Changing a minibinder against a Pontibacillus competence protein

Our target is a competence protein from Pontibacillus, or possibly one domain of it.

Here is the target sequence: MGEEIREDYIINANTMGVFSNLHPTRLSKILEPNRVIYCTKTPKQIISESCLTGGSTFVGRQLAMEKILQTKSKLPIPVNPSEGTFMFPTMSPRNMYCGWISFYHVKQYEENKGEGGSKVVFTDESIMDIATSGYSIKRQMQLTGLAIATFSRPLYLKS

And here is the starting binder: KKLVESKTVTQAELEKIMLELVKKGYLAGRGDDPDANLEDAEENYVIVYYNPETGLWRYDIYEND

Predicted complex (target, then binder):
Amino acid sequence: MGEEIREDYIINANTMGVFSNLHPTRLSKILEPNRVIYCTKTPKQIISESCLTGGSTFVGRQLAMEKILQTKSKLPIPVNPSEGTFMFPTMSPRNMYCGWISFYHVKQYEENKGEGGSKVVFTDESIMDIATSGYSIKRQMQLTGLAIATFSRPLYLKS
Amino acid sequence: KKLVESKTVTQAELEKIMLELVKKGYLAGRGDDPDANLEDAEENYVIVYYNPETGLWRYDIYEND
């Protein structure tokens, strides 16, 4: 029941996902536990501004992840790693329909057999249908898990 | 790339078309978004424009030759 419209949105610990909204002015649909927020910014703008609020650019974090994960494709972004906020893209960030999903808010996911796409169940039990295949979501969860593990590696293991 | 289709549609019609195209692997972008430069993409793509005077959308589909 909780719908609201914002001119700005900063990704935070309650953010489950940020998705594109096909609307002339409300360009993003954001899911938080038991509420929906619409924003006049695109998903790309939201994650970029959220990174800047945290002290570095989206591109800088993307390059860091590229180096850590040794891949250039569909990189997860540590928006606020100290609070457990790691966002992964559902498809190419060049696509307006690229959504950003918070790793620790994913309860489960499954692919839709035969038609493509997938279903994501968040920790509040809400369900989001994603155009991306379940294989792709599985890959993104695995990649993000690796990023988290690498980001949290104790100093004595780095030598 | 080659423009293969350009149509004016309602938002409801566009939502269905965009879902089908994205599932087929098309990139999608808004024509008024400075970050939506898809001209160098290897993928087929669709660009959408909203016309506030009519309340309708236009989509332009570009495909590899």
């Amino acid at each position: 029941m909780g719908e609201e419209i914002r001119e700005d949105y900063i990704i935070n610990a309650n953010t489950m996902g940020v998705f594109s909204n096909l609307h002339p002015t409300r360009l993003s649909k954001i899911l938080e536990p038991n509420r929906v927020i619409y924003c006049t910014k695109t998903p790309k703008q939201i994650i970029s501004e959220s990174c800047l609020t945290g002290g570095s650019t989206f591109v800088g974090r993307q390059l860091a992840m590229e180096k850590i994960l040794q891949t250039k494709s569909k990189l997860p972004i540590p928006v606020n790693p100290s609070e457990g906020t790691f966002m992964f893209p559902t498809m190419s960030p060049r696509n307006m329909y690229c959504g950003w999903i918070s790793f620790y808010h994913v309860k489960q996911y499954e692919e839709n057999k035969g038609e493509g796409g997938s279903k994501v169940v968040f920790t509040d039990e809400s369900i989001m249908d994603i155009a991306t295949s379940g294989y792709s979501i599985k890959r993104q969860m695995q990649l993000t898990g690796l990023a988290i593990a690498t980001f949290s590696r104790p100093l004595y293991l780095k030598s | 790339k080659k423009l293969v289709e350009s149509k004016t549609v309602t938002q409801a019609e566009l939502e269905k078309i965009m879902l089908e195209l994205v599932k087929k692997g098309y990139l999608a972008g808004r024509g008024d978004d400075p970050d939506a430069n898809l001209e160098d993409a290897e993928e087929n793509y669709v660009i959408v424009y909203y016309n506030p005077e009519t309340g309708l959308w236009r989509y332009d589909i570009y495909e590899n030759d």

Every structure and binding outcome here is a prediction, and none has been checked by experiment.

We begin with the starting binder as our reference and make the change K2R. K2 sits in the binder's first strand, with no lasting contact with the target. The variant is predicted to bind about as strongly as the reference. Arginine keeps the positive charge and is no more engaged than lysine was, so we keep K2.

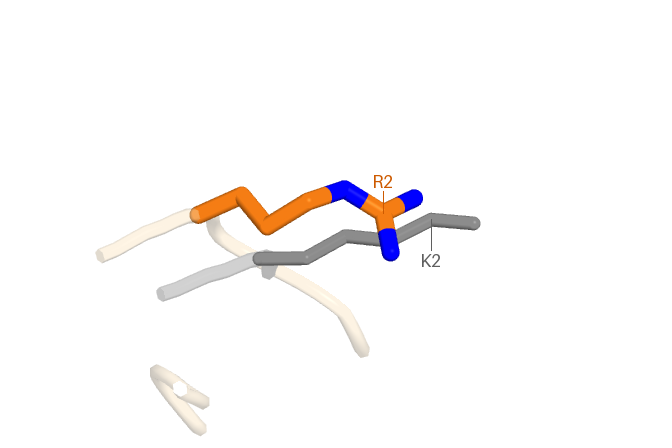
K2R, with no target residue in range; in these close-ups the old side chain is gray, the new one orange and target residues blue. In every panel, a dashed line is a polar contact in that particular model; the description keeps to bonds found in a majority of the models.

Next comes A28N, in the second strand. A28 hydrogen bonds through its backbone to target N95 and M96, and rests against M96 and Y97. The model expects binding to hold roughly steady. Asparagine keeps the backbone bonds and adds side-chain bonds to target N95 and the backbone of M96 and Y97. Perhaps these only repay the cost of taking an amide out of water. Alanine stays.

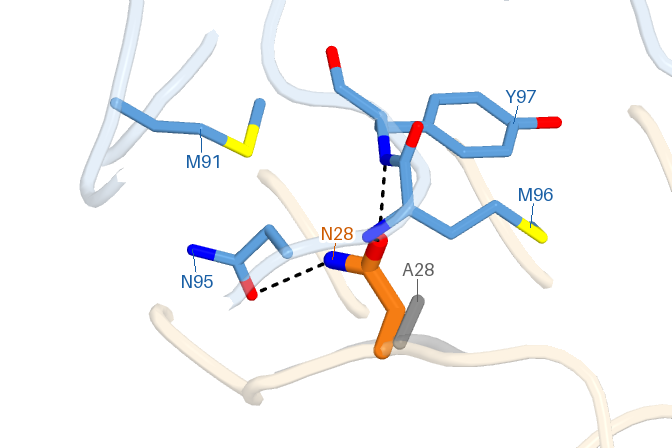
A28N beside target M91, N95, M96 and Y97.

Along the same strand we try R30Y. R30 lies against target M96 and hydrogen bonds to the backbone of N21 and H23. The predicted effect on binding is unfavorable. Tyrosine touches target L27, T42 and M96 but makes neither hydrogen bond, which suggests that a ring's packing cannot replace arginine's long, polar reach. We keep R30.

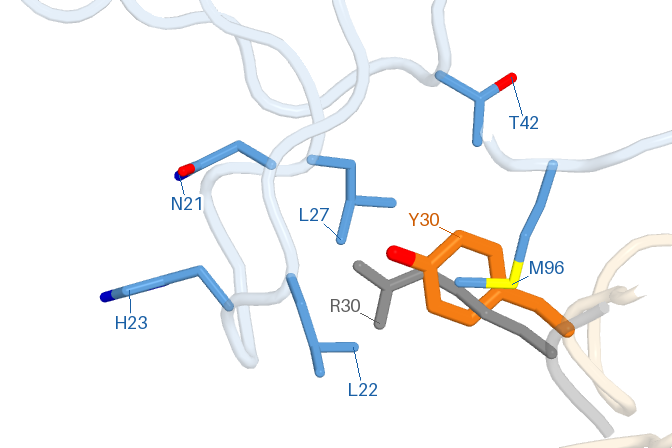
R30Y with target N21, L22, H23, L27, T42 and M96.

Now take L14Y and E15S together. Both original residues sit in the binder's helix and press against target L22. Compared with the reference, the computed outcome is a large loss. Y14 finds a hydrogen bond to target Y97, but S15 hardly reaches L22. Binder W57 also loses L22, and R30 loses both bonds to the target backbone. The fit around L22 seems disturbed, though we cannot say which change is responsible. Neither is kept.

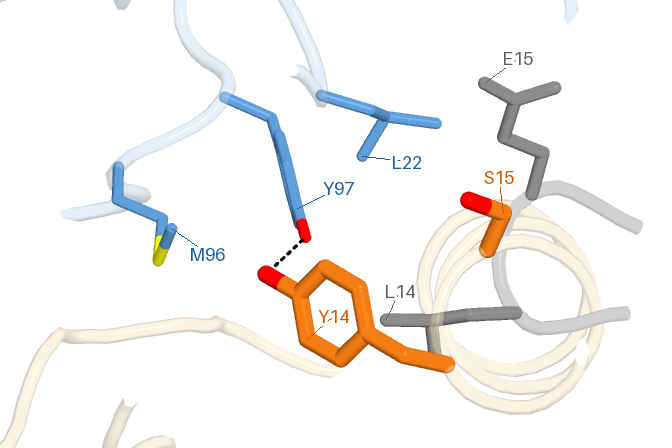
L14Y and E15S with target L22, M96 and Y97.

What about E15V, alone at that second contact with target L22? This variant should, by prediction, bind far less tightly than the reference. The model cannot place it on the target with confidence, so we have no reliable contacts to interpret. Valine is short, branched and less comfortable in a helix, which could matter, but that is a guess. E15 stays.

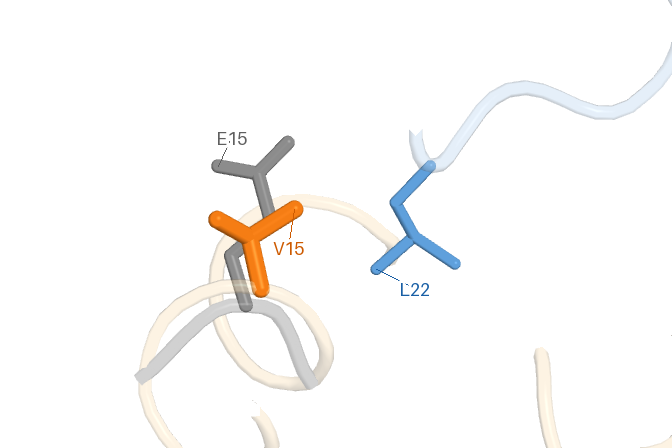
E15V near target L22, with the variant superimposed on the earlier design's pose.

Our next design combines K7R, in the first strand, with T10P, in the loop before the helix. Neither original residue keeps contact with the target. The variant is predicted to bind more strongly than the reference. The new residues also stay clear, while binder V22 and K23 now meet target A131. Proline might stiffen the approach to the helix, but the contacts do not reveal the cause or which change matters. We carry both into a new reference.

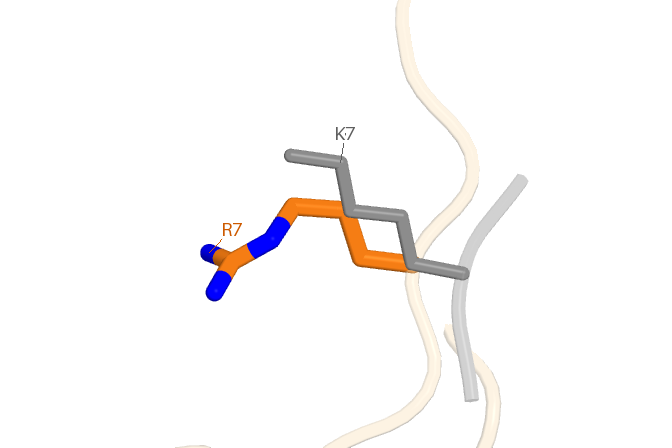
K7R, one of the two changes, with no target residue near enough to draw.

From there we pair N37W with Y50L. The backbone of loop residue N37 hydrogen bonds to target R94, and Y50, in the third strand, lies against target P24. The model expects binding to fall sharply. Both of those contacts survive, yet binder L14 leaves target L22, and V22 and K23 leave A131. A bulkier loop residue or the missing tyrosine ring might shift the binder, and this pair cannot separate the two. We keep neither.

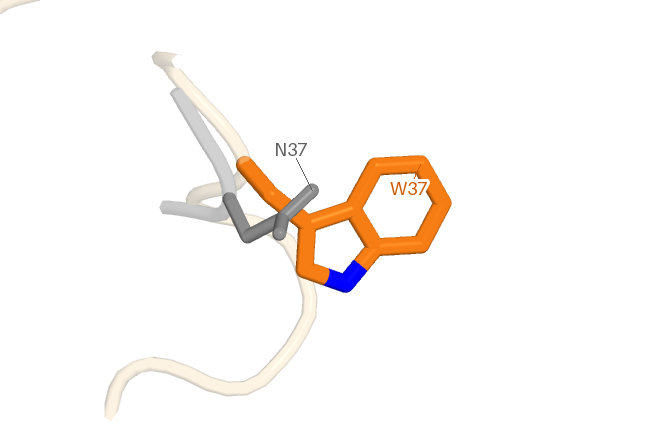
N37W, one of the two changes, without any target residue in range.

Back in the helix, L14E replaces the leucine that rests on target L22. The predicted effect is strongly unfavorable. Glutamate only grazes L22, binder Q11 loses its packing there, and R30 loses its bond to the backbone of target H23. A charge is probably costly beside this hydrophobic side chain. The reference stands.

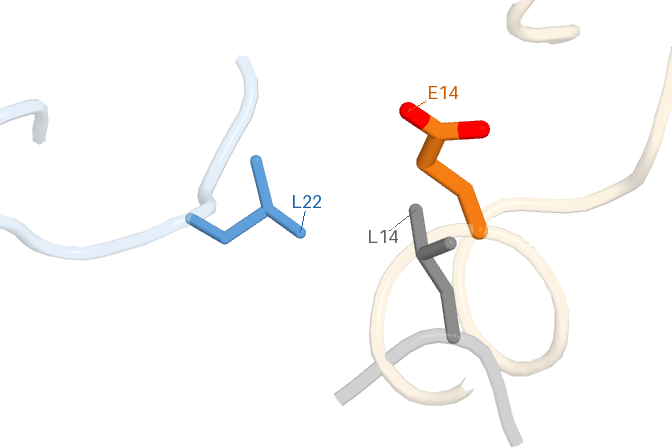
L14E next to target L22.

Now consider R30H. In this reference, R30 bonds to the backbone of target H23 and lies along M96. The computed outcome is a loss. Histidine lacks that bond and scarcely meets M96, and the helix gives up its contacts with target A131. As with tyrosine, a ring seems a poor substitute for a long, flexible chain, so arginine remains.

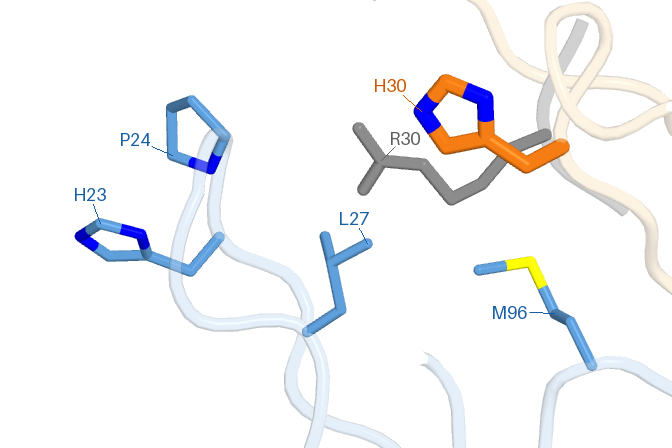
R30H with target H23, P24, L27 and M96.

We turn to L38F, at a loop leucine that just brushes target R94. By prediction, this variant should bind more tightly than the reference. Phenylalanine settles against R94, and binder D35 gains a salt bridge to target K44. An aromatic face is a natural partner for arginine's flat, charged end, and it may steady the whole loop. F38 joins the reference.

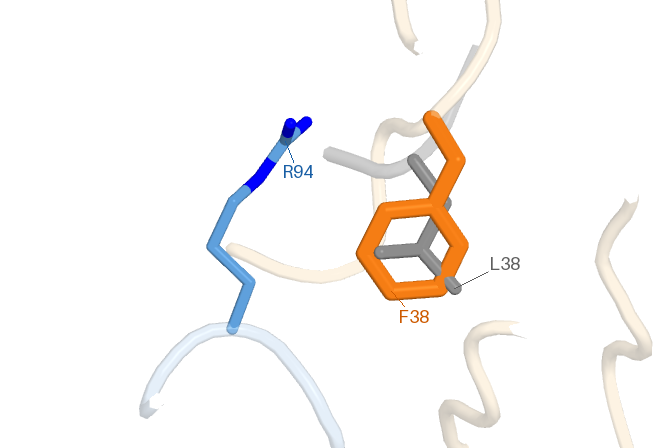
L38F beside target R94.

Then we combine F38W and W57Y. F38 has that contact with target R94, while W57, in the fourth strand, spans target L22, H23 and P24. The variant is predicted to bind less strongly than the reference. W38 still lies against R94, but binder N37 loses its bond to that residue, and Y57 covers only L22. Reduced coverage and a crowded loop are both plausible causes. Both changes are dropped.

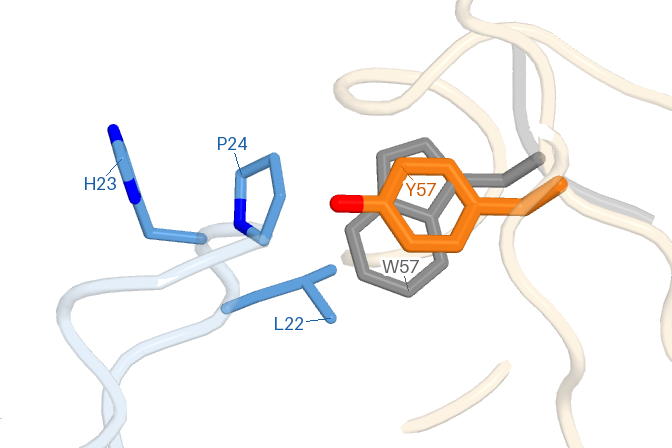
W57Y, one of the two changes, with target L22, H23 and P24.

The next pair is R30H and F38R, replacing the arginine that reaches target H23 and M96 and the ring on target R94. The model expects binding to fall steeply. H30 again only skims M96, and R38 finds no stable partner. R30H alone gave a smaller predicted loss on an earlier reference, so F38R probably adds harm, perhaps by putting one positive charge beside another. The reference is unchanged.

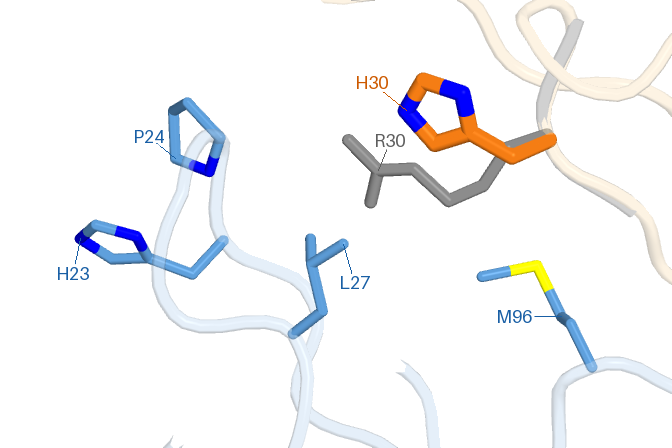
R30H, one of the two changes, among target H23, P24, L27 and M96.

E20R reverses the charge of a helix residue that has no regular contact with the target. The predicted effect is essentially nil. Arginine makes no contact either, and although binder V22 slips off target A131, that appears to matter little. We keep E20.

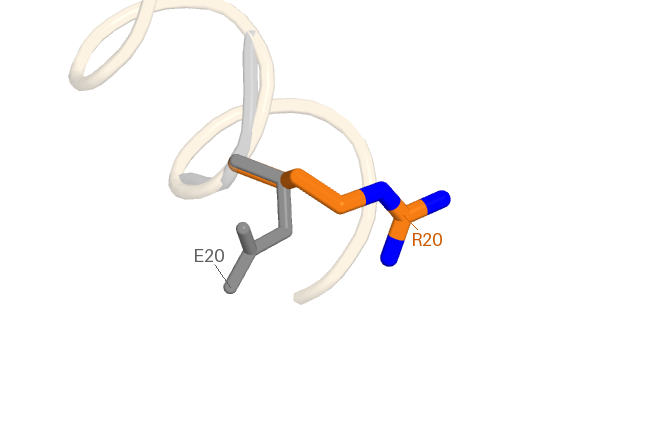
E20R, with no target residue close enough to show.

We now revisit K2R on the current reference, where K2 still has no partner on the target. The computed outcome is a wash. Arginine again stays out of the interface, which likely explains the indifference, and lysine stays.

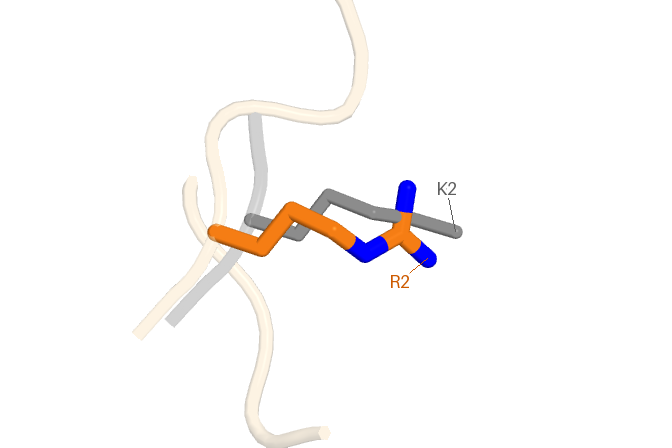
K2R on the current reference, with no target residue nearby.

Now G29N comes with D35V. G29, in the second strand, lightly touches target M96, and D35 makes the salt bridge to target K44. The prediction is that this variant should bind much less tightly than the reference. N29 merely brushes target R94 and M96, while V35 loses the bridge and gains nothing. Removing the charge pair may be costly, as may putting a side chain where glycine had none. We cannot apportion the loss, and we keep neither change.

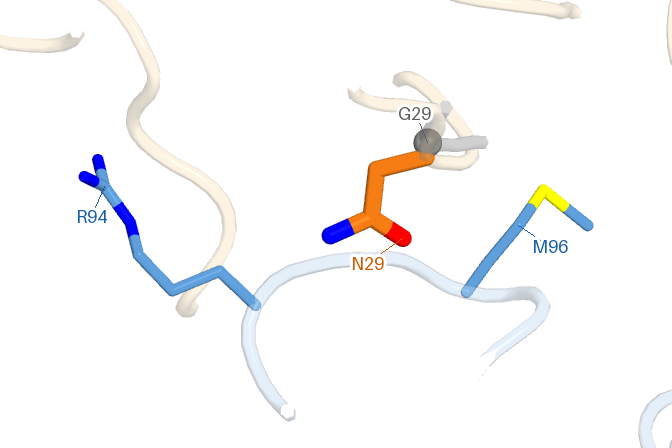
G29N, one of the two changes, near target R94 and M96.

With L14A we return to the helix leucine beside target L22. The variant is predicted to bind more strongly than the reference. Alanine has only a faint contact with L22. Further along the helix, binder L19 gains target Y97, while V22 leaves Y97 and A131. A small, neutral, helix-friendly residue may let the helix sit more comfortably, which would fit the predicted losses with glutamate and with the tyrosine-containing pair. A14 goes into the reference.

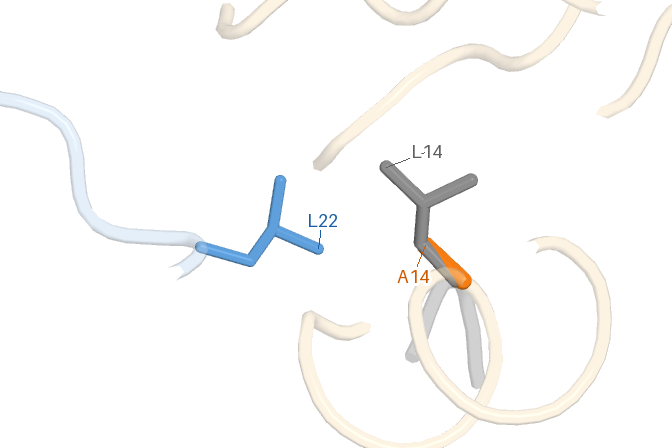
L14A next to target L22.

Next, Y50I replaces the ring that lies against target P24. The model expects binding to fall a long way. Isoleucine has no lasting target contact, and although binder P52 now meets P24, that does not compensate. Aromatic rings stack well on proline, and with leucine also appearing here in a large predicted loss, the ring looks important. Y50 stays.

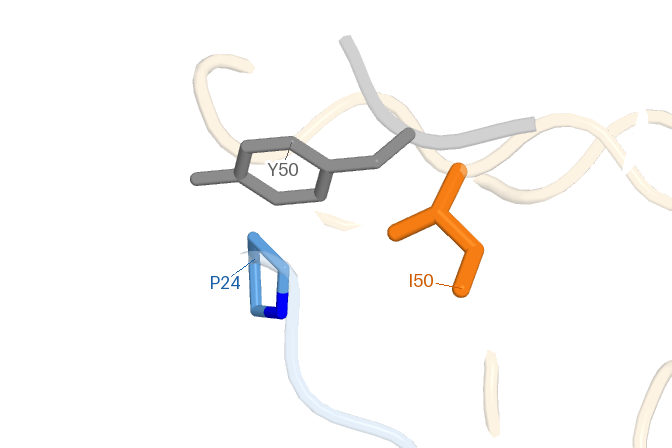
Y50I beside target P24.

Y26F changes a loop residue whose backbone hydrogen bonds to target N95. The predicted effect is about neutral. Phenylalanine makes the same bond, which does not involve tyrosine's hydroxyl, so there is presumably little to lose or gain. We keep tyrosine.

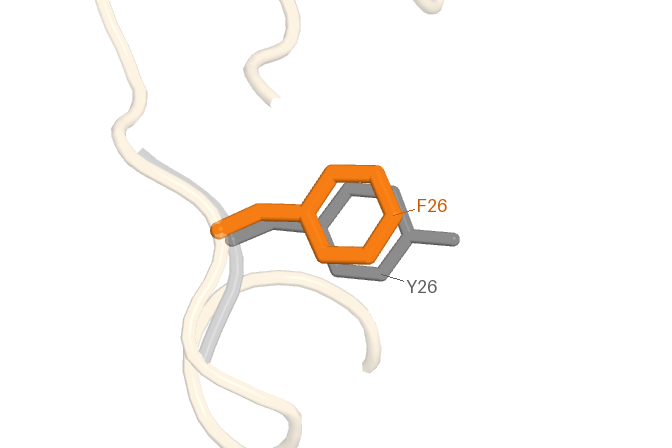
Y26F, with no target residue near enough to be drawn.

Now take A28D. The alanine pairs backbone to backbone with target M96 and nestles against M96 and Y97. Against the reference, the computed outcome is a loss. Aspartate keeps the pairing and adds hydrogen bonds to target N95 and the backbone of M96 and Y97, but binder F38 comes off target R94. Asparagine made similar bonds with no predicted penalty on the starting binder, so partly burying a charge may be the problem. A28 stays.

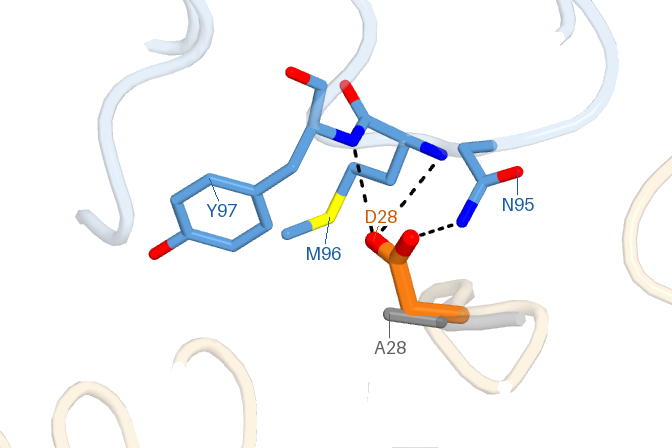
A28D with target N95, M96 and Y97.

That leaves the L14A design as our best overall, carrying K7R, T10P, L14A and L38F. It is predicted to bind far better than the starting binder, and its interface is modelled with confidence.

Here is its sequence: KKLVESRTVPQAEAEKIMLELVKKGYLAGRGDDPDANFEDAEENYVIVYYNPETGLWRYDIYEND

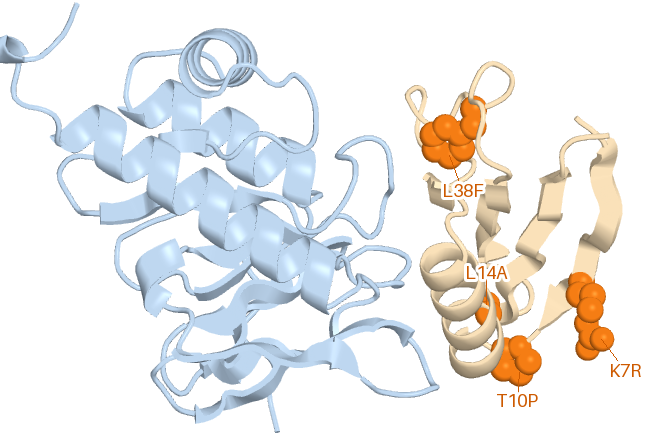
The final complex, with the target pale blue, the binder pale orange and the side chains that differ from the start as orange spheres.

So what does this target want? Around its L22, H23 and P24, the predictions favor aromatic cover from binder Y50 and probably W57. Binder Q11 bonds to the backbone of target L22, and E15 lies against that residue. Keep the glutamate, and make position 14 small and uncharged. Binder M18, L19 and V22 supply hydrophobic contact with target Y97 and M91, while K23 reaches target G116 and A131.

Along target R94 through Y97, the predictions favor backbone hydrogen bonds from binder positions 26, 28 and 37, with a small, neutral residue at 28. They prefer arginine at 30, against target M96, and phenylalanine at 38, against target R94. They also support keeping G29 and the D35 salt bridge to target K44, and adopting R7 and P10, though each of these was tested only in a pair.

On these predictions, avoid negative charge at binder positions 14 and 28, valine at 15, tyrosine or histidine at 30, aliphatic replacements at 50 and probably positive charge at 38. Extra hydrogen bonds alone bring no predicted gain here, whereas a smaller side chain in the right place can.